A nanobody against a YCII-related domain-containing protein from Flavobacteriaceae

The nanobody covers a surface of this YCII-related protein where strands run beside a helical stretch, mixing acidic side chains with lysines, tyrosines and isoleucine. All structures and binding outcomes here are computed, not measured.

Target sequence: MFIINFNFVKPIEEVNRFTEDHRNYISEQYNTGKFIIGGPKSPRTGGIVIANCDSKEEVYEILDKDPLIQKEVAEYSIIEFTPVMSTTDLNHYHQ

Starting nanobody: EVQLVESGGGLVKPGGSLRLSCAASGRTISDYNMAWFRQAPGKEREFVSAIRPTGLTSYADSVKGRFTISRDNAKNSLYLQMNSLRAEDTAVYYCAANNGYGTVRNEGDYEYWGQGTLVTVSS

Co-folded model of the target and the binder:
Amino acid sequence: MFIINFNFVKPIEEVNRFTEDHRNYISEQYNTGKFIIGGPKSPRTGGIVIANCDSKEEVYEILDKDPLIQKEVAEYSIIEFTPVMSTTDLNHYHQ
Amino acid sequence: EVQLVESGGGLVKPGGSLRLSCAASGRTISDYNMAWFRQAPGKEREFVSAIRPTGLTSYADSVKGRFTISRDNAKNSLYLQMNSLRAEDTAVYYCAANNGYGTVRNEGDYEYWGQGTLVTVSS
Repeated sequence: MFIINFNFVKPIEEVNRFTEDHRNYISEQYNTGKFIIGGPKSPRTGGIVIANCDSKEEVYEILDKDPLIQKEVAEYSIIEFTPVMSTTDLNHYHQ
Repeated sequence: EVQLVESGGGLVKPGGSLRLSCAASGRTISDYNMAWFRQAPGKEREFVSAIRPTGLTSYADSVKGRFTISRDNAKNSLYLQMNSLRAEDTAVYYCAANNGYGTVRNEGDYEYWGQGTLVTVSS
């Protein structure tokens, strides 16, 4: 599984120009089950998403099509981890 | 254990063009984020351009439209085509690589660096 760390690289006013397109794109990744949970950071310097992708290459293919990434108003880093503990609702992700 | 060697630096007139090359060895670069950074005298090193494993490119605002990053995976090489050069482009240019988990703009996320090649833009 992956933690995706988004960071804005432009002022929030410029980022907001693409927020609707970004939200629509991200919503589709939740609908397919590739993204599990996510939201804005506090302070709002970017966002966090937990993803259930098969590889880091799949994560790149998804993220590099994100409107915020394509328009160069955000960038990302990723952390790979092995899910071994969770609440009951999430134990089907355990490896 | 990636080794990076830059070449193609030199003296060029304003408005001129120059192409930098970065030969990689030790590992194939196809899975790496590859980038160019530069450092002008008395200034901090700054991001210039990057290319991801997917082929997605990124540019600093100051070079967008003038510089083009490219990669040839068969030659294990990275390139920077620099057009419409200006005096403020004078710097040592560095090739860098990271393992694909870090960001592309932050120099602290890059673990492999070349020695740099000097570009001087002067009339």

Numbering is sequential along each chain and follows no antibody scheme. The binder's CDR2 loop lies on the target's helical Tyr60, Glu61 and Asp64, while CDR3 follows the target strand from Glu75 to Glu80. Each candidate mutates the parent, the best binder so far, and is compared with it.

The first candidate has lysine in place of Leu56, which rests on target Asp64, and threonine in place of Tyr101, which lies against target Lys56 and Ile78 and hydrogen-bonds to Glu80. In this binder, the pair sharply reduces predicted binding. The model finds no reliable pose, and the loss cannot be assigned to either mutation.

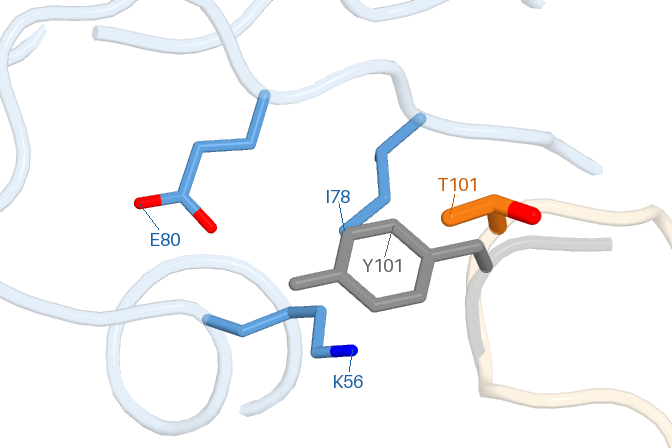
Threonine (orange) in place of binder Tyr101 (gray), with target Lys56, Ile78 and Glu80 (blue). Each close-up shows one of several predicted models, with close polar atoms joined by dashes; a bond that most other predictions lack is treated as absent in the text.

Next come tryptophan in place of Tyr59, whose backbone hydrogen-bonds to target Glu72, and glutamate in place of Arg105, which forms a salt bridge with that residue and touches target Glu75. Predicted binding strength is far lower than for the parent, with no dependable placement. An acid facing these glutamates is probably repelled, though the tryptophan may contribute.

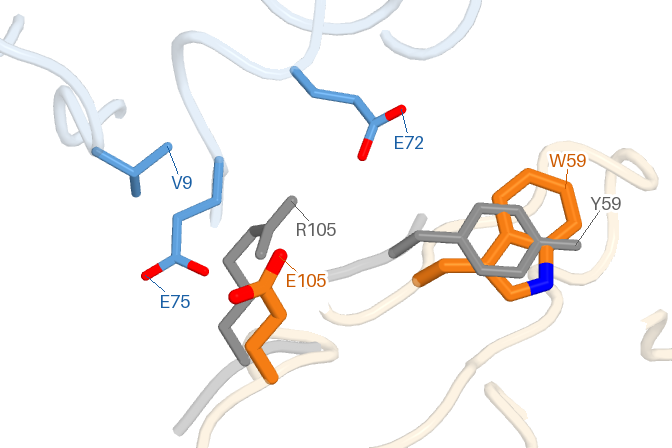
Glutamate and tryptophan in place of binder Arg105 and Tyr59, with target Val9, Glu72 and Glu75.

Arginine in place of Thr54 changes a CDR2 residue that touches target Tyr60 and Glu61 and hydrogen-bonds to Asp64. According to the structural model, it increases binding, and this candidate becomes the parent. Arg54 keeps the Tyr60 and Glu61 contacts. Elsewhere in the binder, Arg52 trades its salt bridge with target Asp64 for a hydrogen bond to the target's Tyr76 backbone, Val104 gains a backbone bond to target Glu75, and Asn99 loses one to target Lys56. The gain may reflect this wider rearrangement.

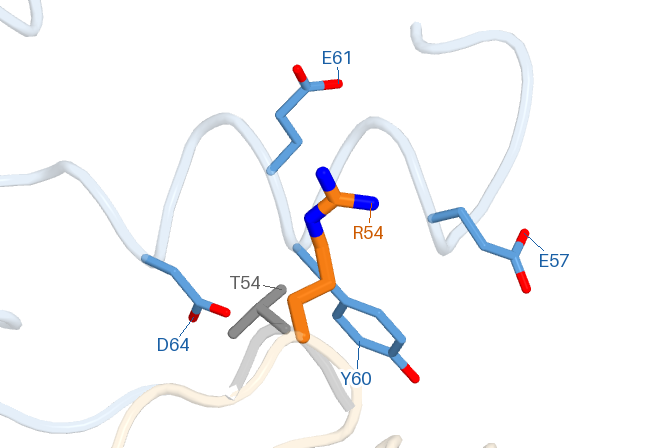
Arginine in place of binder Thr54, with target Tyr60, Glu61 and Asp64.

Isoleucine in place of Pro53, which sits on target Tyr60, comes with methionine in place of Thr103, which touches target Glu75 and Ser77. Together they boost predicted binding, and both are carried forward. Ile53 stays on Tyr60, while Met103 additionally reaches target Asn5, Asn7 and Tyr76. Its long, flexible side chain plausibly helps by spanning neighboring strands, although this candidate does not separate the two mutations.

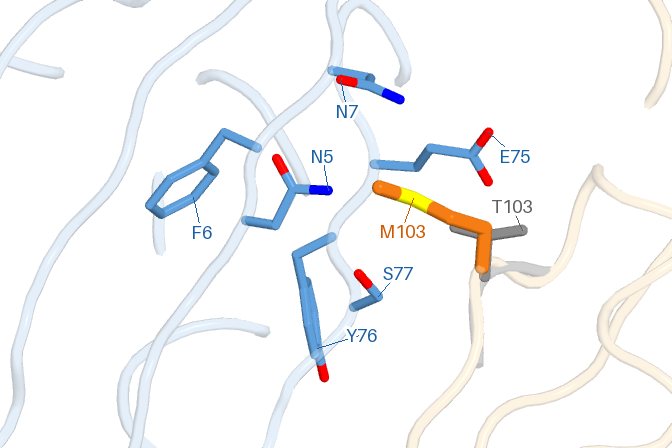
Methionine in place of binder Thr103, with target Asn5, Asn7, Glu75 and Ser77.

Another candidate puts glutamine in place of Asn99, which only grazes target Lys56 and Tyr60, and arginine in place of the strand-spanning Met103. Computed binding falls far below the parent's. Gln99 remains peripheral, and Arg103 holds only target Glu75. Lost packing is the likely cause, and a positive charge beside the glutamate apparently does not make up for it.

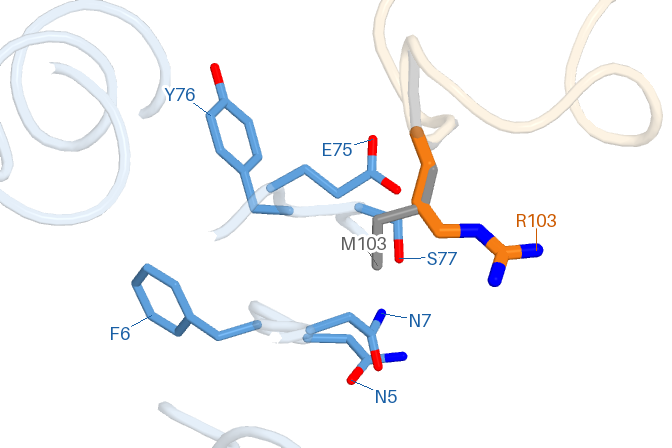
Arginine in place of binder Met103, with target Asn5, Asn7 and Glu75.

Threonine in place of Arg54, which lies against target Tyr60 and Glu61, restores the starting residue. According to the model, this decreases binding, so arginine stays. Thr54 regains its hydrogen bond to target Asp64 but leaves Glu61, and binder Lys64 now sits near the like-charged target Lys10. These shifts offer no firm explanation.

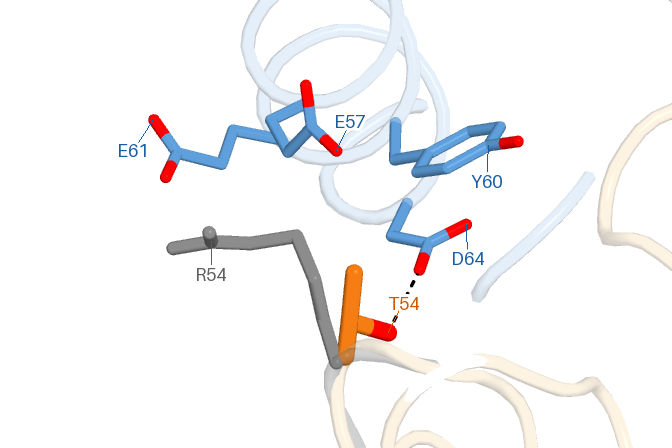
Threonine in place of binder Arg54, with target Tyr60, Glu61 and Asp64.

Lysine in place of Gly102 adds a side chain where CDR3 skims target Tyr76 and Ser77. In this binder, it makes little difference to predicted binding and is not kept. Binder Arg52 gains a hydrogen bond to target Tyr76, but the lysine itself hardly engages the target.

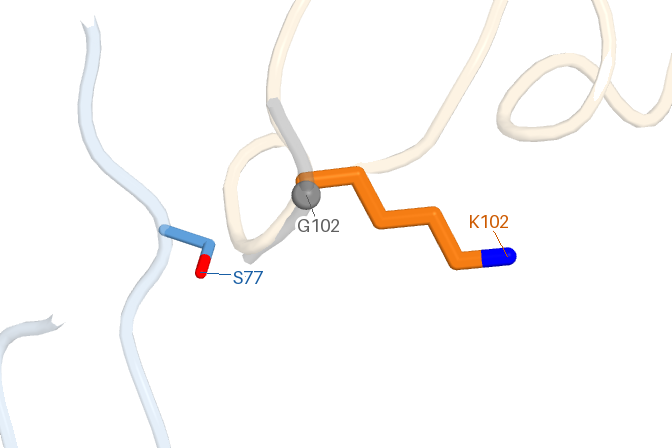
Lysine in place of binder Gly102, with target Ser77.

Threonine then goes in place of both Asn99, at the fringe of target Lys56 and Tyr60, and Met103, which covers the target strands. Modelled binding strength is lower than for the parent. Thr99 stays marginal, while Thr103 reaches only target Glu75 and Ser77, suggesting that it is too short to bridge the strands.

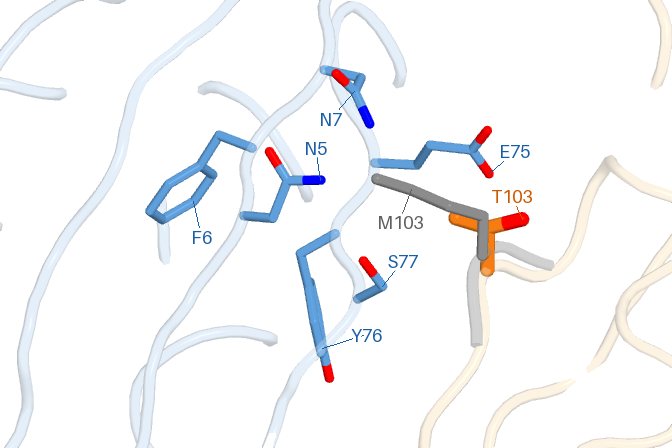
Threonine in place of binder Met103, with target Asn5, Asn7, Glu75 and Ser77.

Isoleucine in place of Leu56, which rests on target Asp64, is paired with tryptophan in place of Val104, whose backbone bonds to target Glu75. The model predicts decreased binding. Both contacts persist, and Trp104 adds packing against target Ile69, Glu75 and Tyr76. Binder Arg54 gains a salt bridge to target Asp64, and binder Ser58 a hydrogen bond to target Glu72. However, binder Arg52 stops packing against Tyr76, and binder Tyr59 loses its bond to Glu72. The bulky ring may gain its contacts at the expense of better ones.

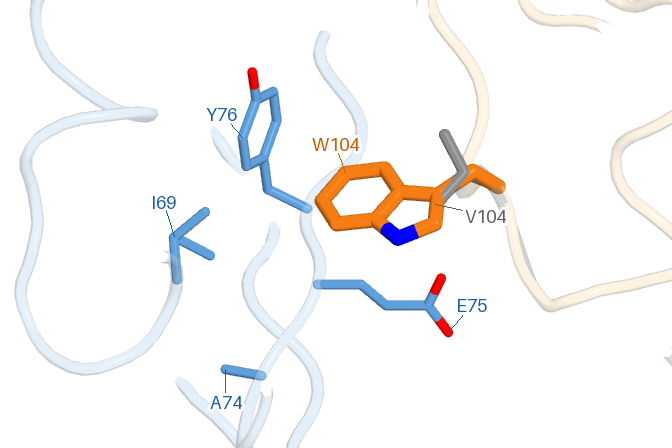
Tryptophan in place of binder Val104, with target Ile69, Glu75 and Tyr76.

Arginine in place of Tyr101 replaces the ring that lies against target Lys56 and Ile78 and hydrogen-bonds to Glu80. In this binder, the mutation reduces predicted binding. Arg101 keeps the packing and backbone pairing with Ile78 and forms a salt bridge with Glu80, but brings its charge close to target Lys56. Neutral tyrosine probably fits better between these opposite charges.

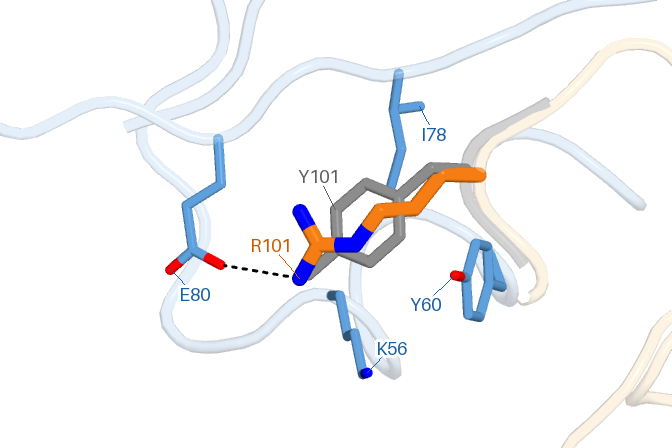
Arginine in place of binder Tyr101, with target Lys56, Ile78 and Glu80.

The next candidate combines threonine in place of Arg54, on target Tyr60 and Glu61, with lysine in place of Gly102, which skims target Tyr76 and Ser77. Predicted binding is stronger than for the parent, and both mutations are carried forward. Thr54 touches Tyr60 and hydrogen-bonds to target Asp64, Lys102 stays peripheral, and binder Arg52 bonds to target Tyr76. Separately, one mutation is unfavorable and the other neutral, and the contacts do not explain why they succeed together.

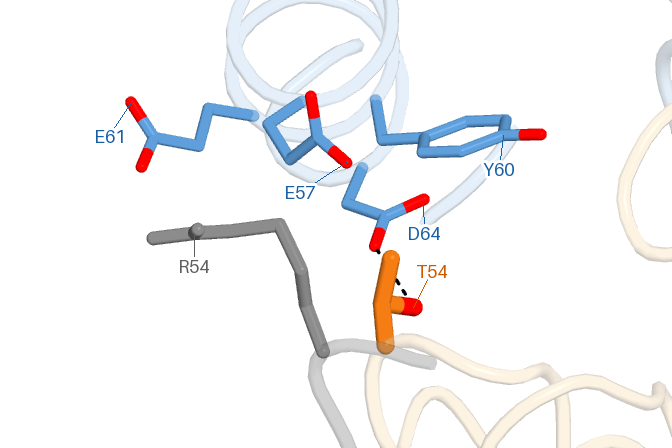
Threonine in place of binder Arg54, with target Glu57, Tyr60, Glu61 and Asp64.

Arginine in place of Tyr59 and isoleucine in place of Gly100 alter residues whose backbones bond to target Glu72 and Tyr60, respectively. According to the model, the pair decreases binding. Both bonds survive and Ile100 meets target Lys56, but Arg59 gains a salt bridge with Glu72 as binder Lys64 loses its own. The new bridge may merely displace the old one.

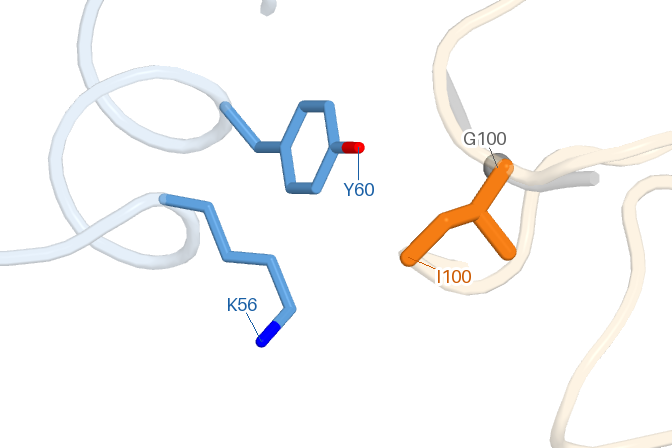
Isoleucine in place of binder Gly100, with target Lys56 and Tyr60.

Threonine in place of both Asn99 and Met103 returns on the current parent, where Asn99 has no stable contact and Met103's patch also includes target Phe6. Here the pair greatly reduces predicted binding. Thr99 makes no lasting contact either, and Thr103 retreats to target Glu75 and Ser77, again pointing to lost strand coverage.

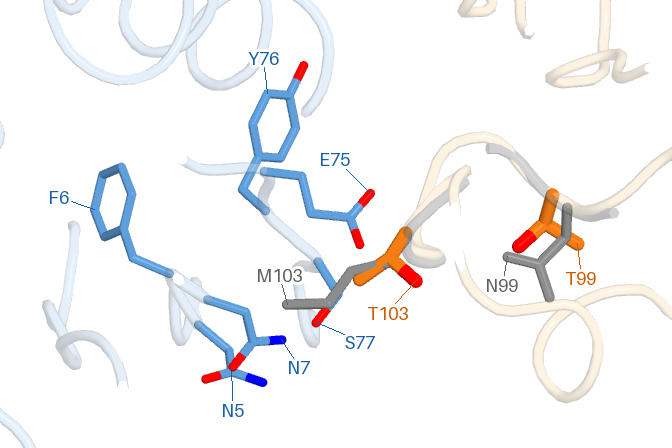
Threonines in place of binder Met103 and Asn99, with target Asn5, Phe6, Asn7 and Tyr76.

Leucine in place of Thr57 changes a CDR2 residue that only brushes target Glu72. Computed binding seems level with the parent, which is retained. Leucine makes equally faint contact, so its extra nonpolar surface probably goes unused.

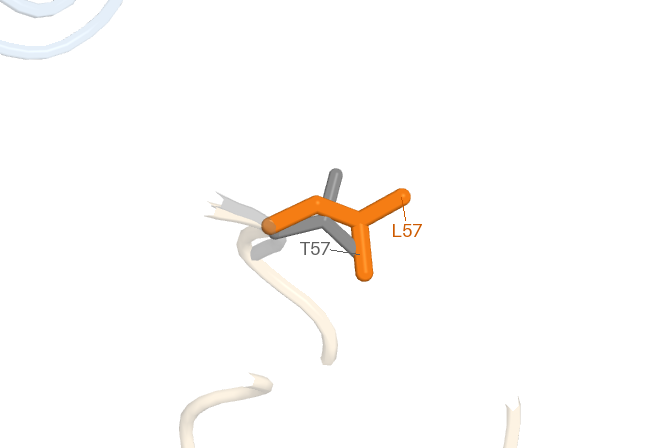
Leucine in place of binder Thr57.

Lysine in place of Thr57, on the edge of target Glu72, accompanies asparagine in place of Val104, which bonds through its backbone to target Glu75. The model predicts a large decrease in binding and settles on no convincing pose. Valine may help hold CDR3 in an extended shape that asparagine favors less, but the lysine cannot be ruled out.

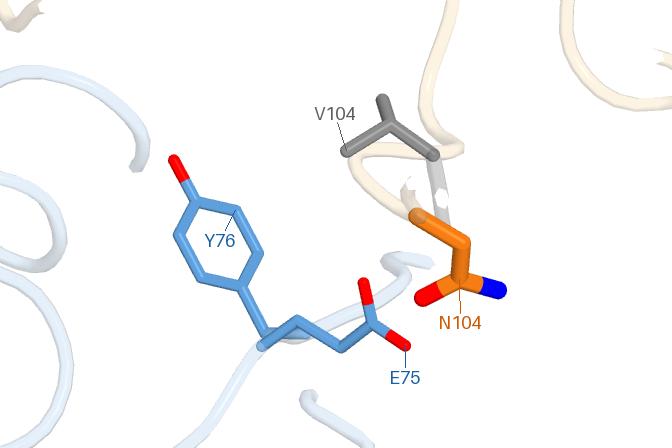
Asparagine in place of binder Val104, with target Glu75 and Tyr76.

Alanine in place of Thr28, a CDR1 residue without lasting target contact, is combined with threonine in place of Met103, which spans the target strands. In this binder, they sharply reduce predicted binding. Ala28 remains uninvolved and Thr103 touches only target Glu75 and Ser77, making position 103 the likelier cause.

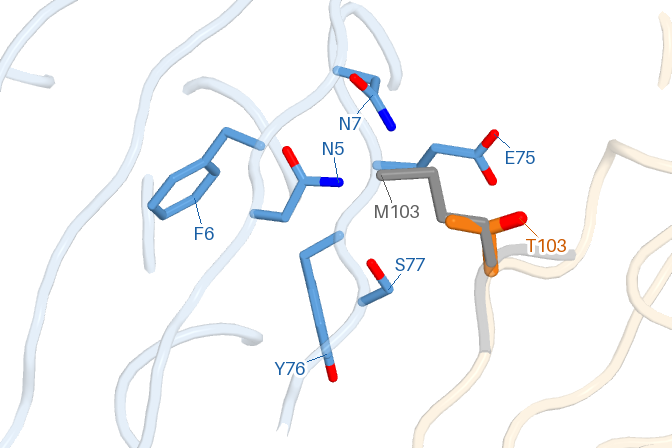
Threonine in place of binder Met103, with target Phe6, Glu75 and Ser77.

Leucine in place of Lys102 removes a charge from a residue in glancing contact with target Tyr76 and Ser77. Predicted binding is about level with the parent, so lysine stays. Leu102 is just as peripheral, though binder Tyr101 gains contact with target Tyr60. Positive charge seems unnecessary here.

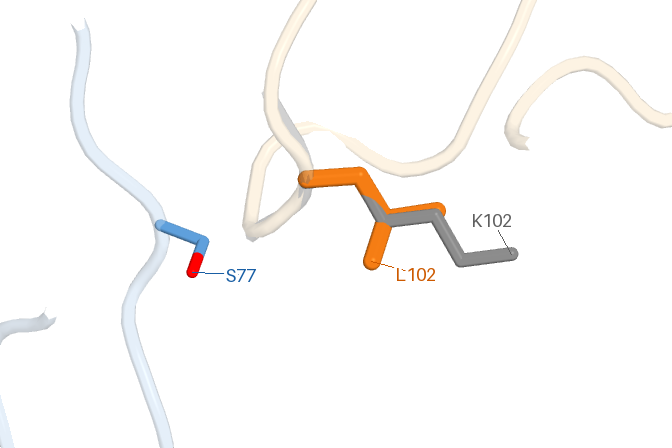
Leucine in place of binder Lys102, with target Ser77.

Threonine in place of Met103 now appears alone, changing the residue that covers target Asn5 to Asn7 and Glu75 to Ser77. According to the model, it greatly decreases binding. Only the Glu75 and Ser77 contacts remain. This isolates the methionine's contribution and supports the idea that its reach across the strands matters.

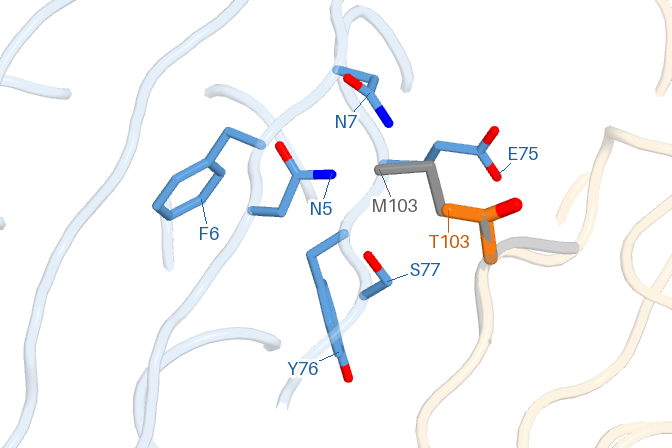
Threonine in place of binder Met103, with target Asn5 to Asn7 and Glu75 to Ser77.

Valine in place of Arg52 shortens a CDR2 side chain that lies against target Tyr76 and hydrogen-bonds to it. In this binder, the mutation severely reduces predicted binding, leaving no trustworthy pose. Valine probably cannot reach the tyrosine, and its side chain has no hydrogen-bond donor.

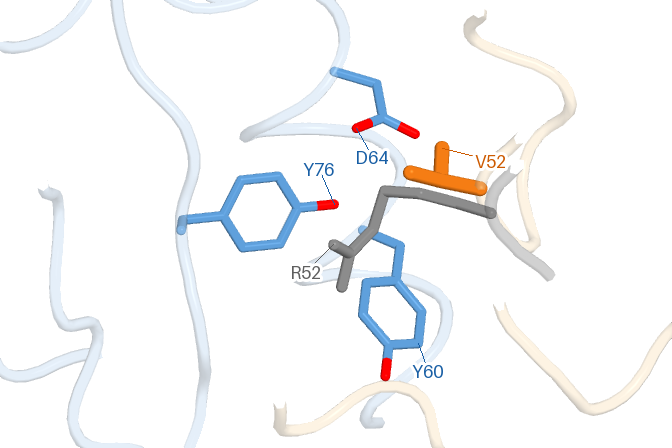
Valine in place of binder Arg52, with target Tyr60, Asp64 and Tyr76.

The best design overall has isoleucine in place of Pro53, lysine in place of Gly102 and methionine in place of Thr103, with position 54 back at threonine. Its interface is modelled with confidence, and its predicted binding is far better than the starting nanobody's.

Final sequence: EVQLVESGGGLVKPGGSLRLSCAASGRTISDYNMAWFRQAPGKEREFVSAIRITGLTSYADSVKGRFTISRDNAKNSLYLQMNSLRAEDTAVYYCAANNGYKMVRNEGDYEYWGQGTLVTVSS

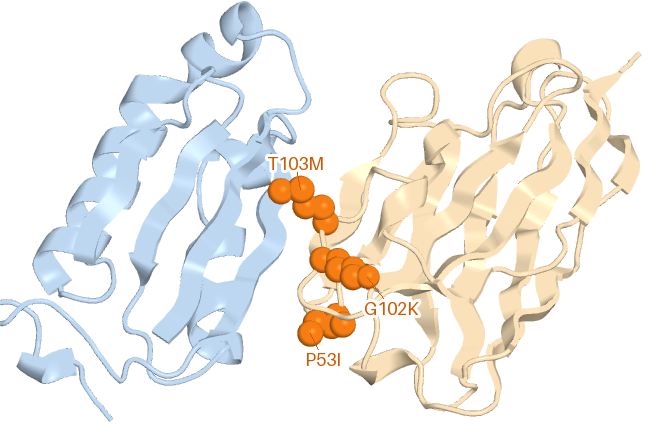
The final complex, with the target pale blue, the binder pale orange and the side chains that differ from the start as orange spheres.

The predictions favor a binder whose CDR3 lies closely along the target strands. Position 103 calls for a long, flexible, uncharged side chain such as methionine, and candidates that substitute threonine or arginine fare worse. At position 101, between target Lys56 and Glu80, tyrosine is preferred to arginine. In CDR2, the predictions favor keeping Arg52 against target Tyr76. Binder Ile53 sits on target Tyr60, though its own benefit is untested, and the choice between threonine and arginine at 54 depends on the rest of the sequence.

Paired mutations give less certain support for keeping the binder's Leu56, Tyr59, Gly100, Val104 and Arg105, the last of which shares target Glu72 with framework Lys64. Binder positions 57 and 102 accept leucine without predicted gain. The models argue against placing an acid near target Glu72 and Glu75, and against adding bulk or salt bridges that displace existing contacts.